Target, immunity protein Imm1 from Intrasporangiaceae: MGETWSMLDDERTLDGTEAAALVSAHVDGGRLTTYFQSDRGRLLTVVSNGVRAMVVLMDGAGDAGEHAVSPGAAGSSDGYVLENGQVDTYEDSDTIPLADAVAAVRSIIDDGGPPSGASWSVDR

Starting design, a 66-residue minibinder: MEIEEIFEEILEDMTLEKLKELAEENPEAFLEFFERYRQEIAKNLSYEEMDEVMGIYLRVRMERRR

The site lay mostly on the target's strands, where Y35, L43, M54 and M58 offered a largely hydrophobic surface, bordered by loop residues including L8, R31, G62, E83, N84 and D123. The binder met it with helices 3 and 4. All structures and changes in binding described here were predicted; none was measured.

The first step applied R38D+Y57M to the binder. R38, in helix 3, had hydrogen-bonded to the backbone of target G41 and rested against target L43 and M58; Y57, in helix 4, also lay on target M58. The predicted effect was strongly negative. No reliable binding mode emerged, possibly because both replacements covered less hydrophobic surface, though their effects could not be separated.

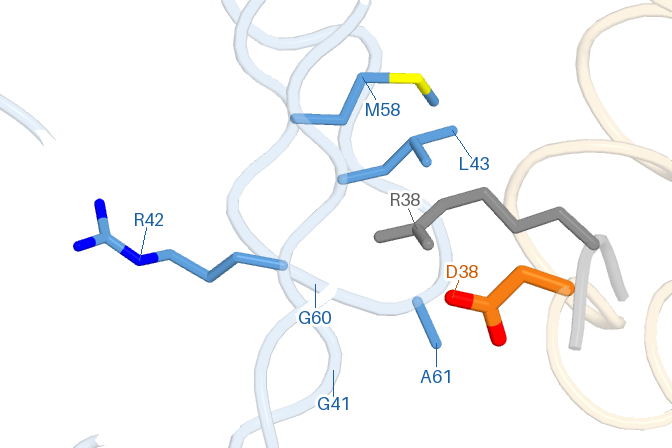
R38D laid onto the earlier design's pose, with the old side chain gray, the new one orange and target residues including G41, L43 and M58 blue. These views use one predicted model apiece and draw its polar contacts as dashes; some don't hold up in repeat predictions, and the text doesn't count them.

Next, E35V altered a helix 3 residue of the starting design that contacted target G62 and A64 and shared a backbone hydrogen bond with the glycine. This was expected to reduce affinity sharply. The variant could not be placed with confidence, so its contacts offered no explanation.

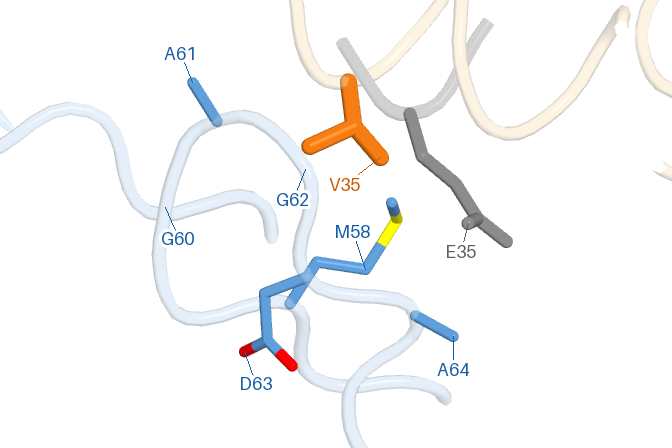
E35V laid onto the earlier design's pose, beside target G62, D63 and A64.

R36T replaced a neighboring arginine that only grazed target A61 and G62. Predicted binding hardly moved, and the starting design stayed. Threonine grazed the same pair, suggesting a peripheral position.

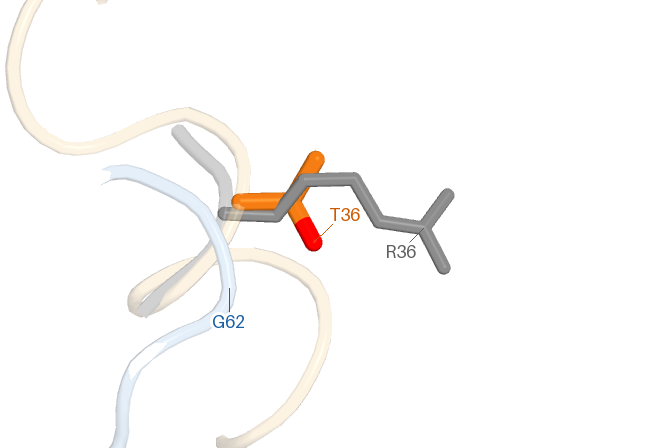
R36T beside target G62.

With Y57R, the tyrosine lying on target M58 was edited alone. A large reduction in affinity was expected, and no dependable complex was obtained. A flexible, charged side chain was probably a poor substitute for an aromatic ring against methionine.

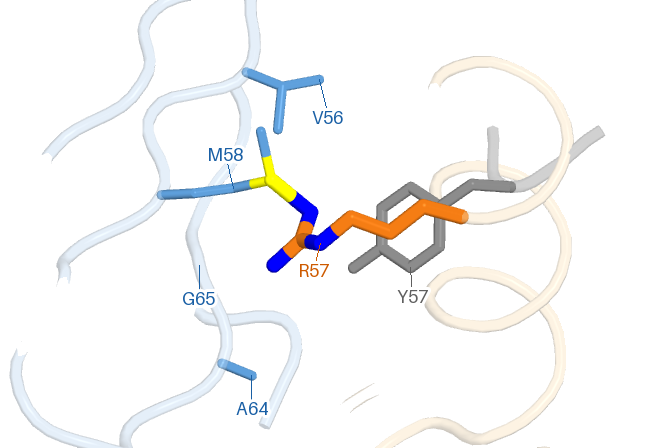
Y57R near target V56, M58 and A64.

R38W exchanged the arginine that bonded to target G41 and leaned on target L43 and M58. The predicted effect was positive, making this the best design so far. Tryptophan gave up the hydrogen bond but lay against target L8, Q37, R42 and L43. Binder F34 also gained target L43, and binder M50 took over from binder Y47 on target L8. The broad ring likely buried enough surface to outweigh the lost bond.

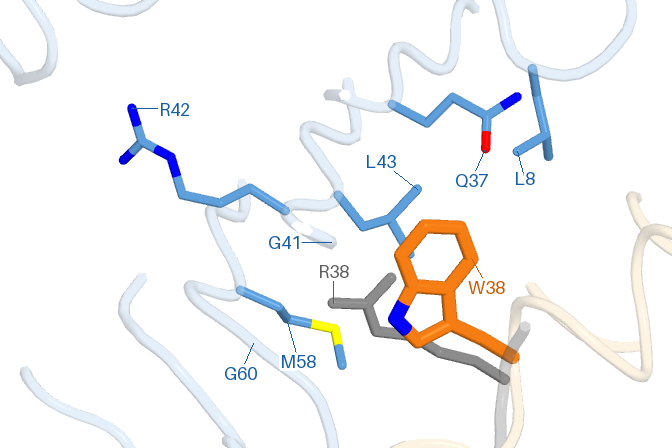
R38W among target L8, Q37, R42 and L43.

On that background came E48F+E52P, both in helix 4. E48 had no lasting partner, while E52 touched and hydrogen-bonded to target N84. The predicted effect was neutral, and neither edit was kept. Phenylalanine brushed target E83, and proline stayed against target N84 without the bond, which apparently contributed little.

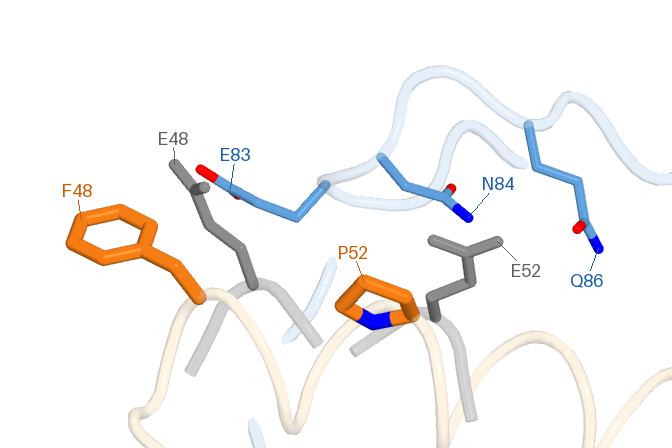
E48F+E52P near target E83, N84 and Q86.

W38L+I56Y changed the tryptophan spanning target L8, Q37, R42 and L43, along with a helix 4 isoleucine that skimmed target Q86. The pair was expected to reduce affinity. Leucine reached only target L43 and M58, binder F34 lost target L43, and the new tyrosine remained marginal. Reduced coverage at position 38 was a plausible cause, although neither edit was tested alone.

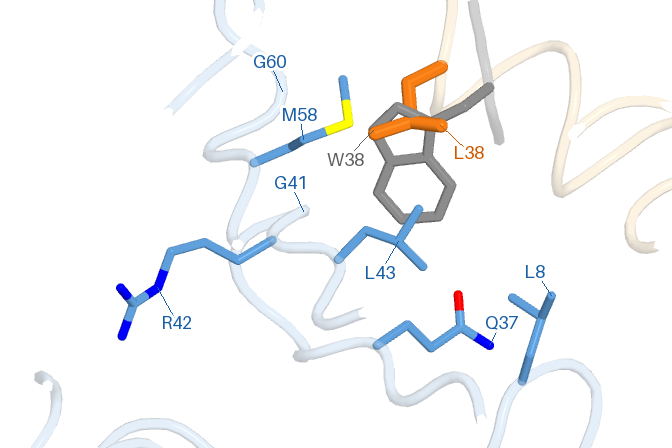
W38L among target L8, Q37, L43 and M58.

The following step, E52Y, replaced the glutamate bonded to target N84. Expected affinity was about the same, so glutamate stayed. Tyrosine still touched that asparagine and bonded to it through its own backbone, an interaction that needs no particular side chain.

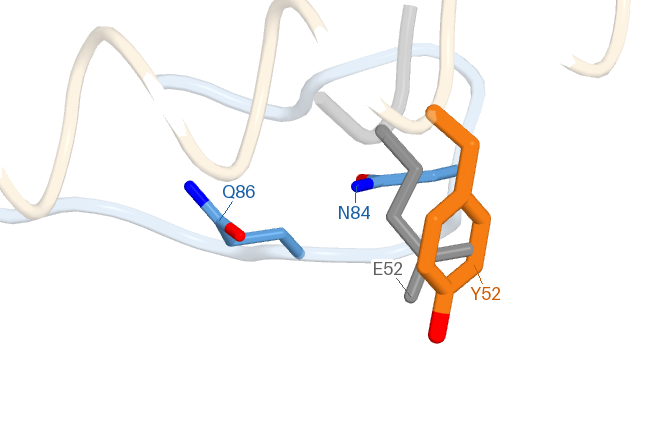
E52Y beside target N84 and Q86.

R36S+R64N removed one arginine at the fringe of target A61 and G62 and another, in helix 4, with no consistent contact. There was no appreciable predicted effect, and the pair was dropped. Contacts were unchanged, suggesting that neither arginine did much at the interface.

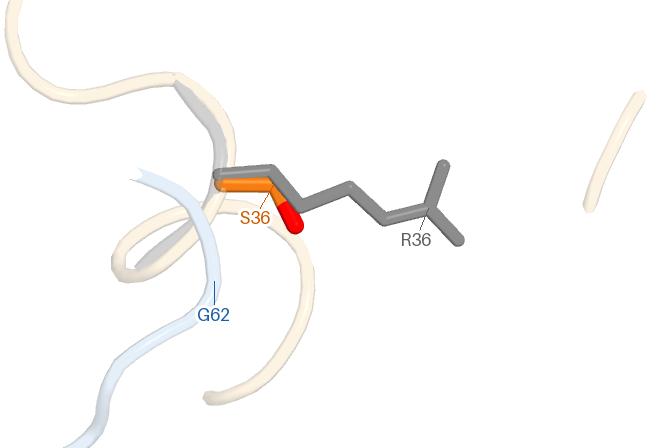
R36S next to target G62.

M50F put a ring in place of a helix 4 methionine that rested on target L8. It was expected to enhance affinity and joined R38W in the best design so far. Phenylalanine touched both target L8 and Y35. Binder D51 and R59 gained hydrogen bonds to target N84 and the target V87 backbone, respectively, while some contacts lapsed, including binder E35's backbone bond. A rigid ring probably filled the space between leucine and tyrosine more snugly.

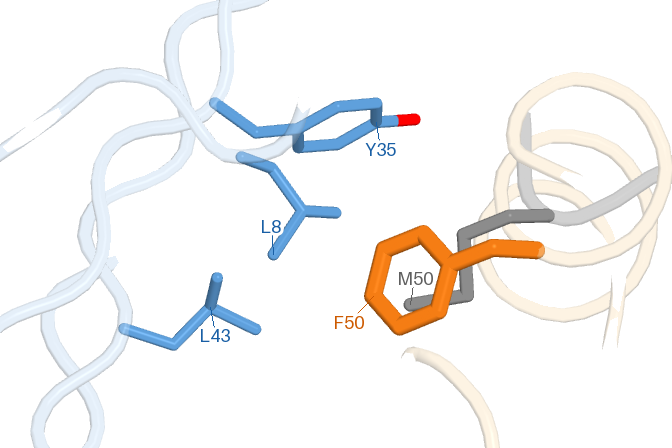
M50F with target L8, Y35 and L43.

E35R+D51E involved both contact helices. E35 now lay against target M58, G62 and A64; D51 touched target L82 and hydrogen-bonded to target Y35, N84 and the E83 and N84 backbone. The predicted effect was negative and large. Arginine kept its position's contacts and added bonds to the backbone of target G62 and D123, but E51 lost the aspartate's bonds and sat close to the like charge of target E83. The longer acid may have overshot a tight polar site, though the arginine could have shared the blame.

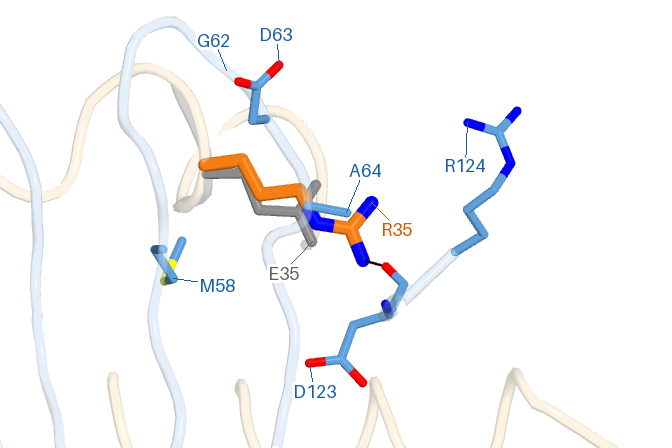
E35R near target M58, G62, A64 and D123.

Y47F removed the hydroxyl from a helix 4 tyrosine that lay on target L8, D9, Y35 and E83 and hydrogen-bonded to target R31. Affinity was expected to fall. The ring kept all its packing partners but lost the bond, pointing to a useful role for the hydroxyl.

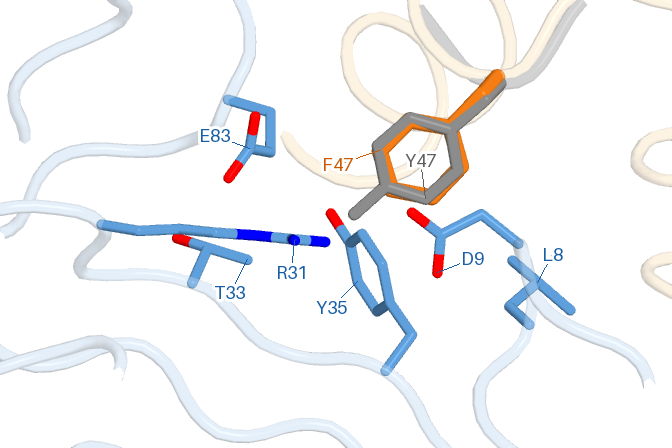
Y47F among target L8, D9, R31, Y35 and E83.

M54A shortened the binder's helix 4 methionine that covered target Y35 and T45. Here the predicted effect was negative. Alanine reached only the tyrosine, and the hydrogen bonds gained with M50F disappeared. The small side chain likely left a gap over the strands.

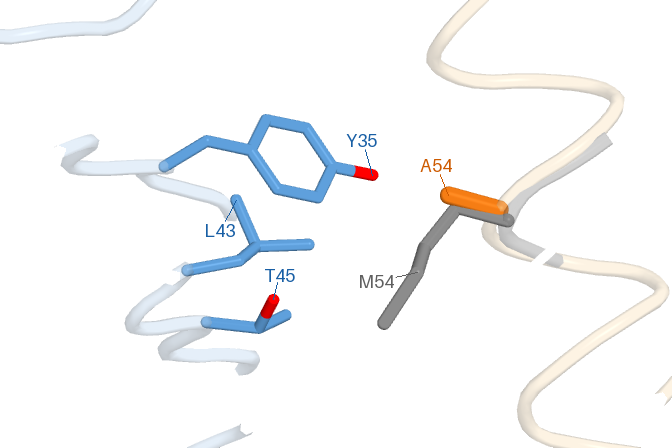
Binder edit M54A facing target Y35, L43 and T45.

E35V+R61W changed the glutamate against target M58, G62 and A64 and a helix 4 arginine that bonded to the target A64 backbone and formed a salt bridge with target D123. Together they were expected to enhance affinity, and both entered the best design so far. Valine lay along target G62, D63 and A64, tryptophan met target M54, H67 and D123, and binder F50 gained target L43. New aromatic packing may have outweighed the lost polar bonds. E35V alone had been strongly unfavorable in the starting design, so its effect either depended on context or was offset here; R61W was never isolated.

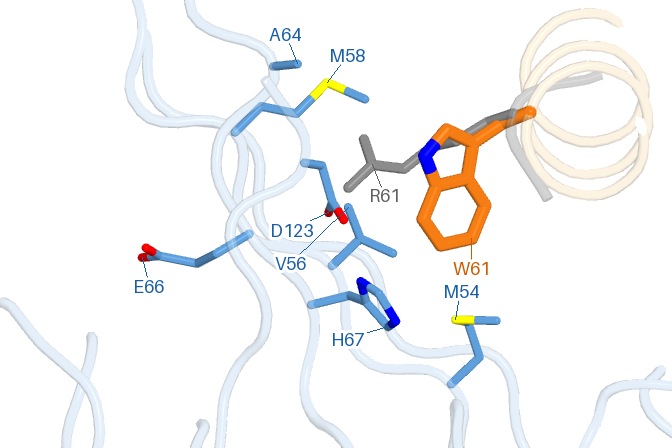
R61W among target M54, A64, H67 and D123.

R36Q revisited the arginine that now only brushed target G62. Predicted affinity was essentially unchanged, and arginine stayed. Glutamine made glancing contact with target A61 and G62, again consistent with a peripheral position.

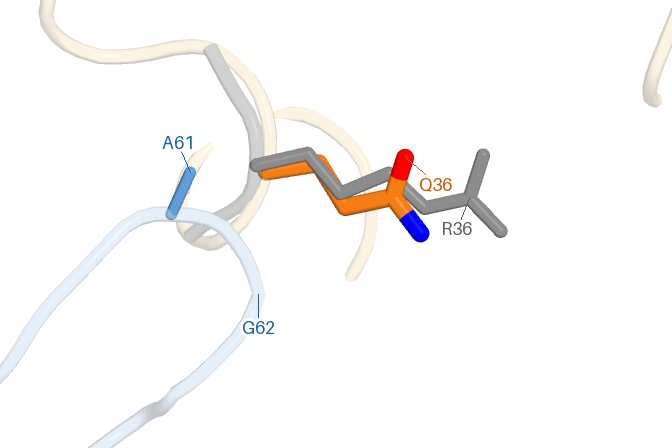
R36Q beside target A61 and G62.

E52Y+I56N edited residues in light contact with target N84 and Q86, respectively. The predicted effect was strongly negative. Tyrosine settled against target N84 and the new asparagine stayed marginal, but binder D51 lost a bond to target N84, and binder Y47 lost target L8 and its bond to target E83. Since E52Y had been neutral on an earlier background, I56N or the combination was suspect. Asparagine favors helices less than isoleucine and may have unsettled helix 4.

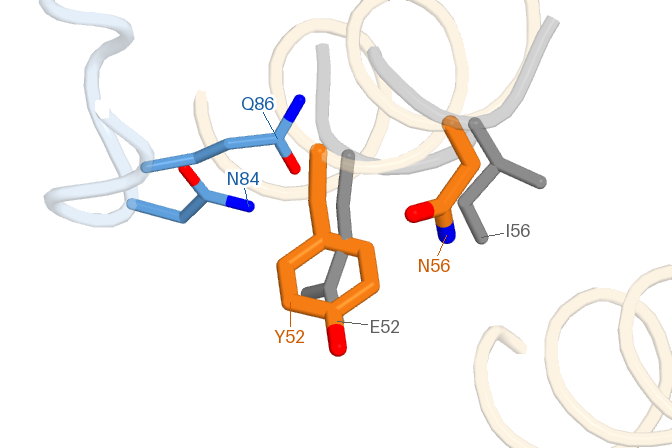
E52Y+I56N beside target N84 and Q86.

The best design overall carried E35V+R38W+M50F+R61W, had a confidently modelled interface and was predicted to bind far better than the start.

Final sequence: MEIEEIFEEILEDMTLEKLKELAEENPEAFLEFFVRYWQEIAKNLSYEEFDEVMGIYLRVWMERRR

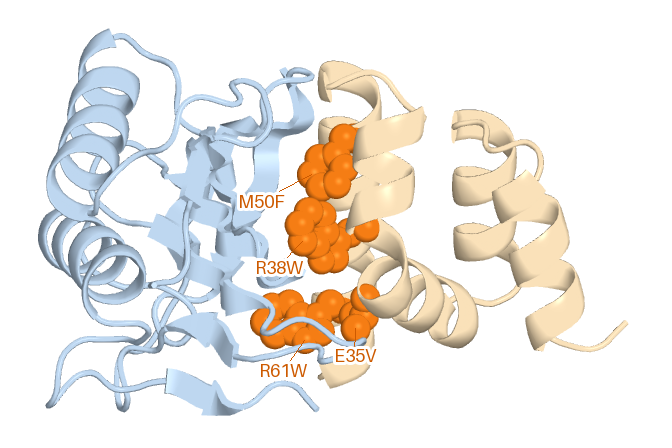
The final complex, with the target pale blue, the binder pale orange and side chains that differ from the start as orange spheres.

Taken together, the predictions favored large, mostly aromatic binder side chains across the target's strands: W38 at target Q37 and L43, F50 at target L8 and Y35, M54 at target Y35 and T45, Y57 at target M58 and, in combination with binder V35, W61 at target M54 and H67. They also favored precise polar groups, namely the hydroxyl of binder Y47 toward target R31 and probably the short acid of binder D51 toward target Y35 and N84. Binder F34, G55, R59, M62 and R65 completed the interface but were never edited.

Binder positions 36, 48, 52 and 64 accepted some substitutions without predicted gain. The predictions argued against shrinking binder position 54, removing the ring at 57 or introducing valine at 35 without the accompanying edits. On the weaker evidence of paired edits, they also disfavored a smaller side chain at 38, a longer acid at 51 beside target E83, and asparagine at 56.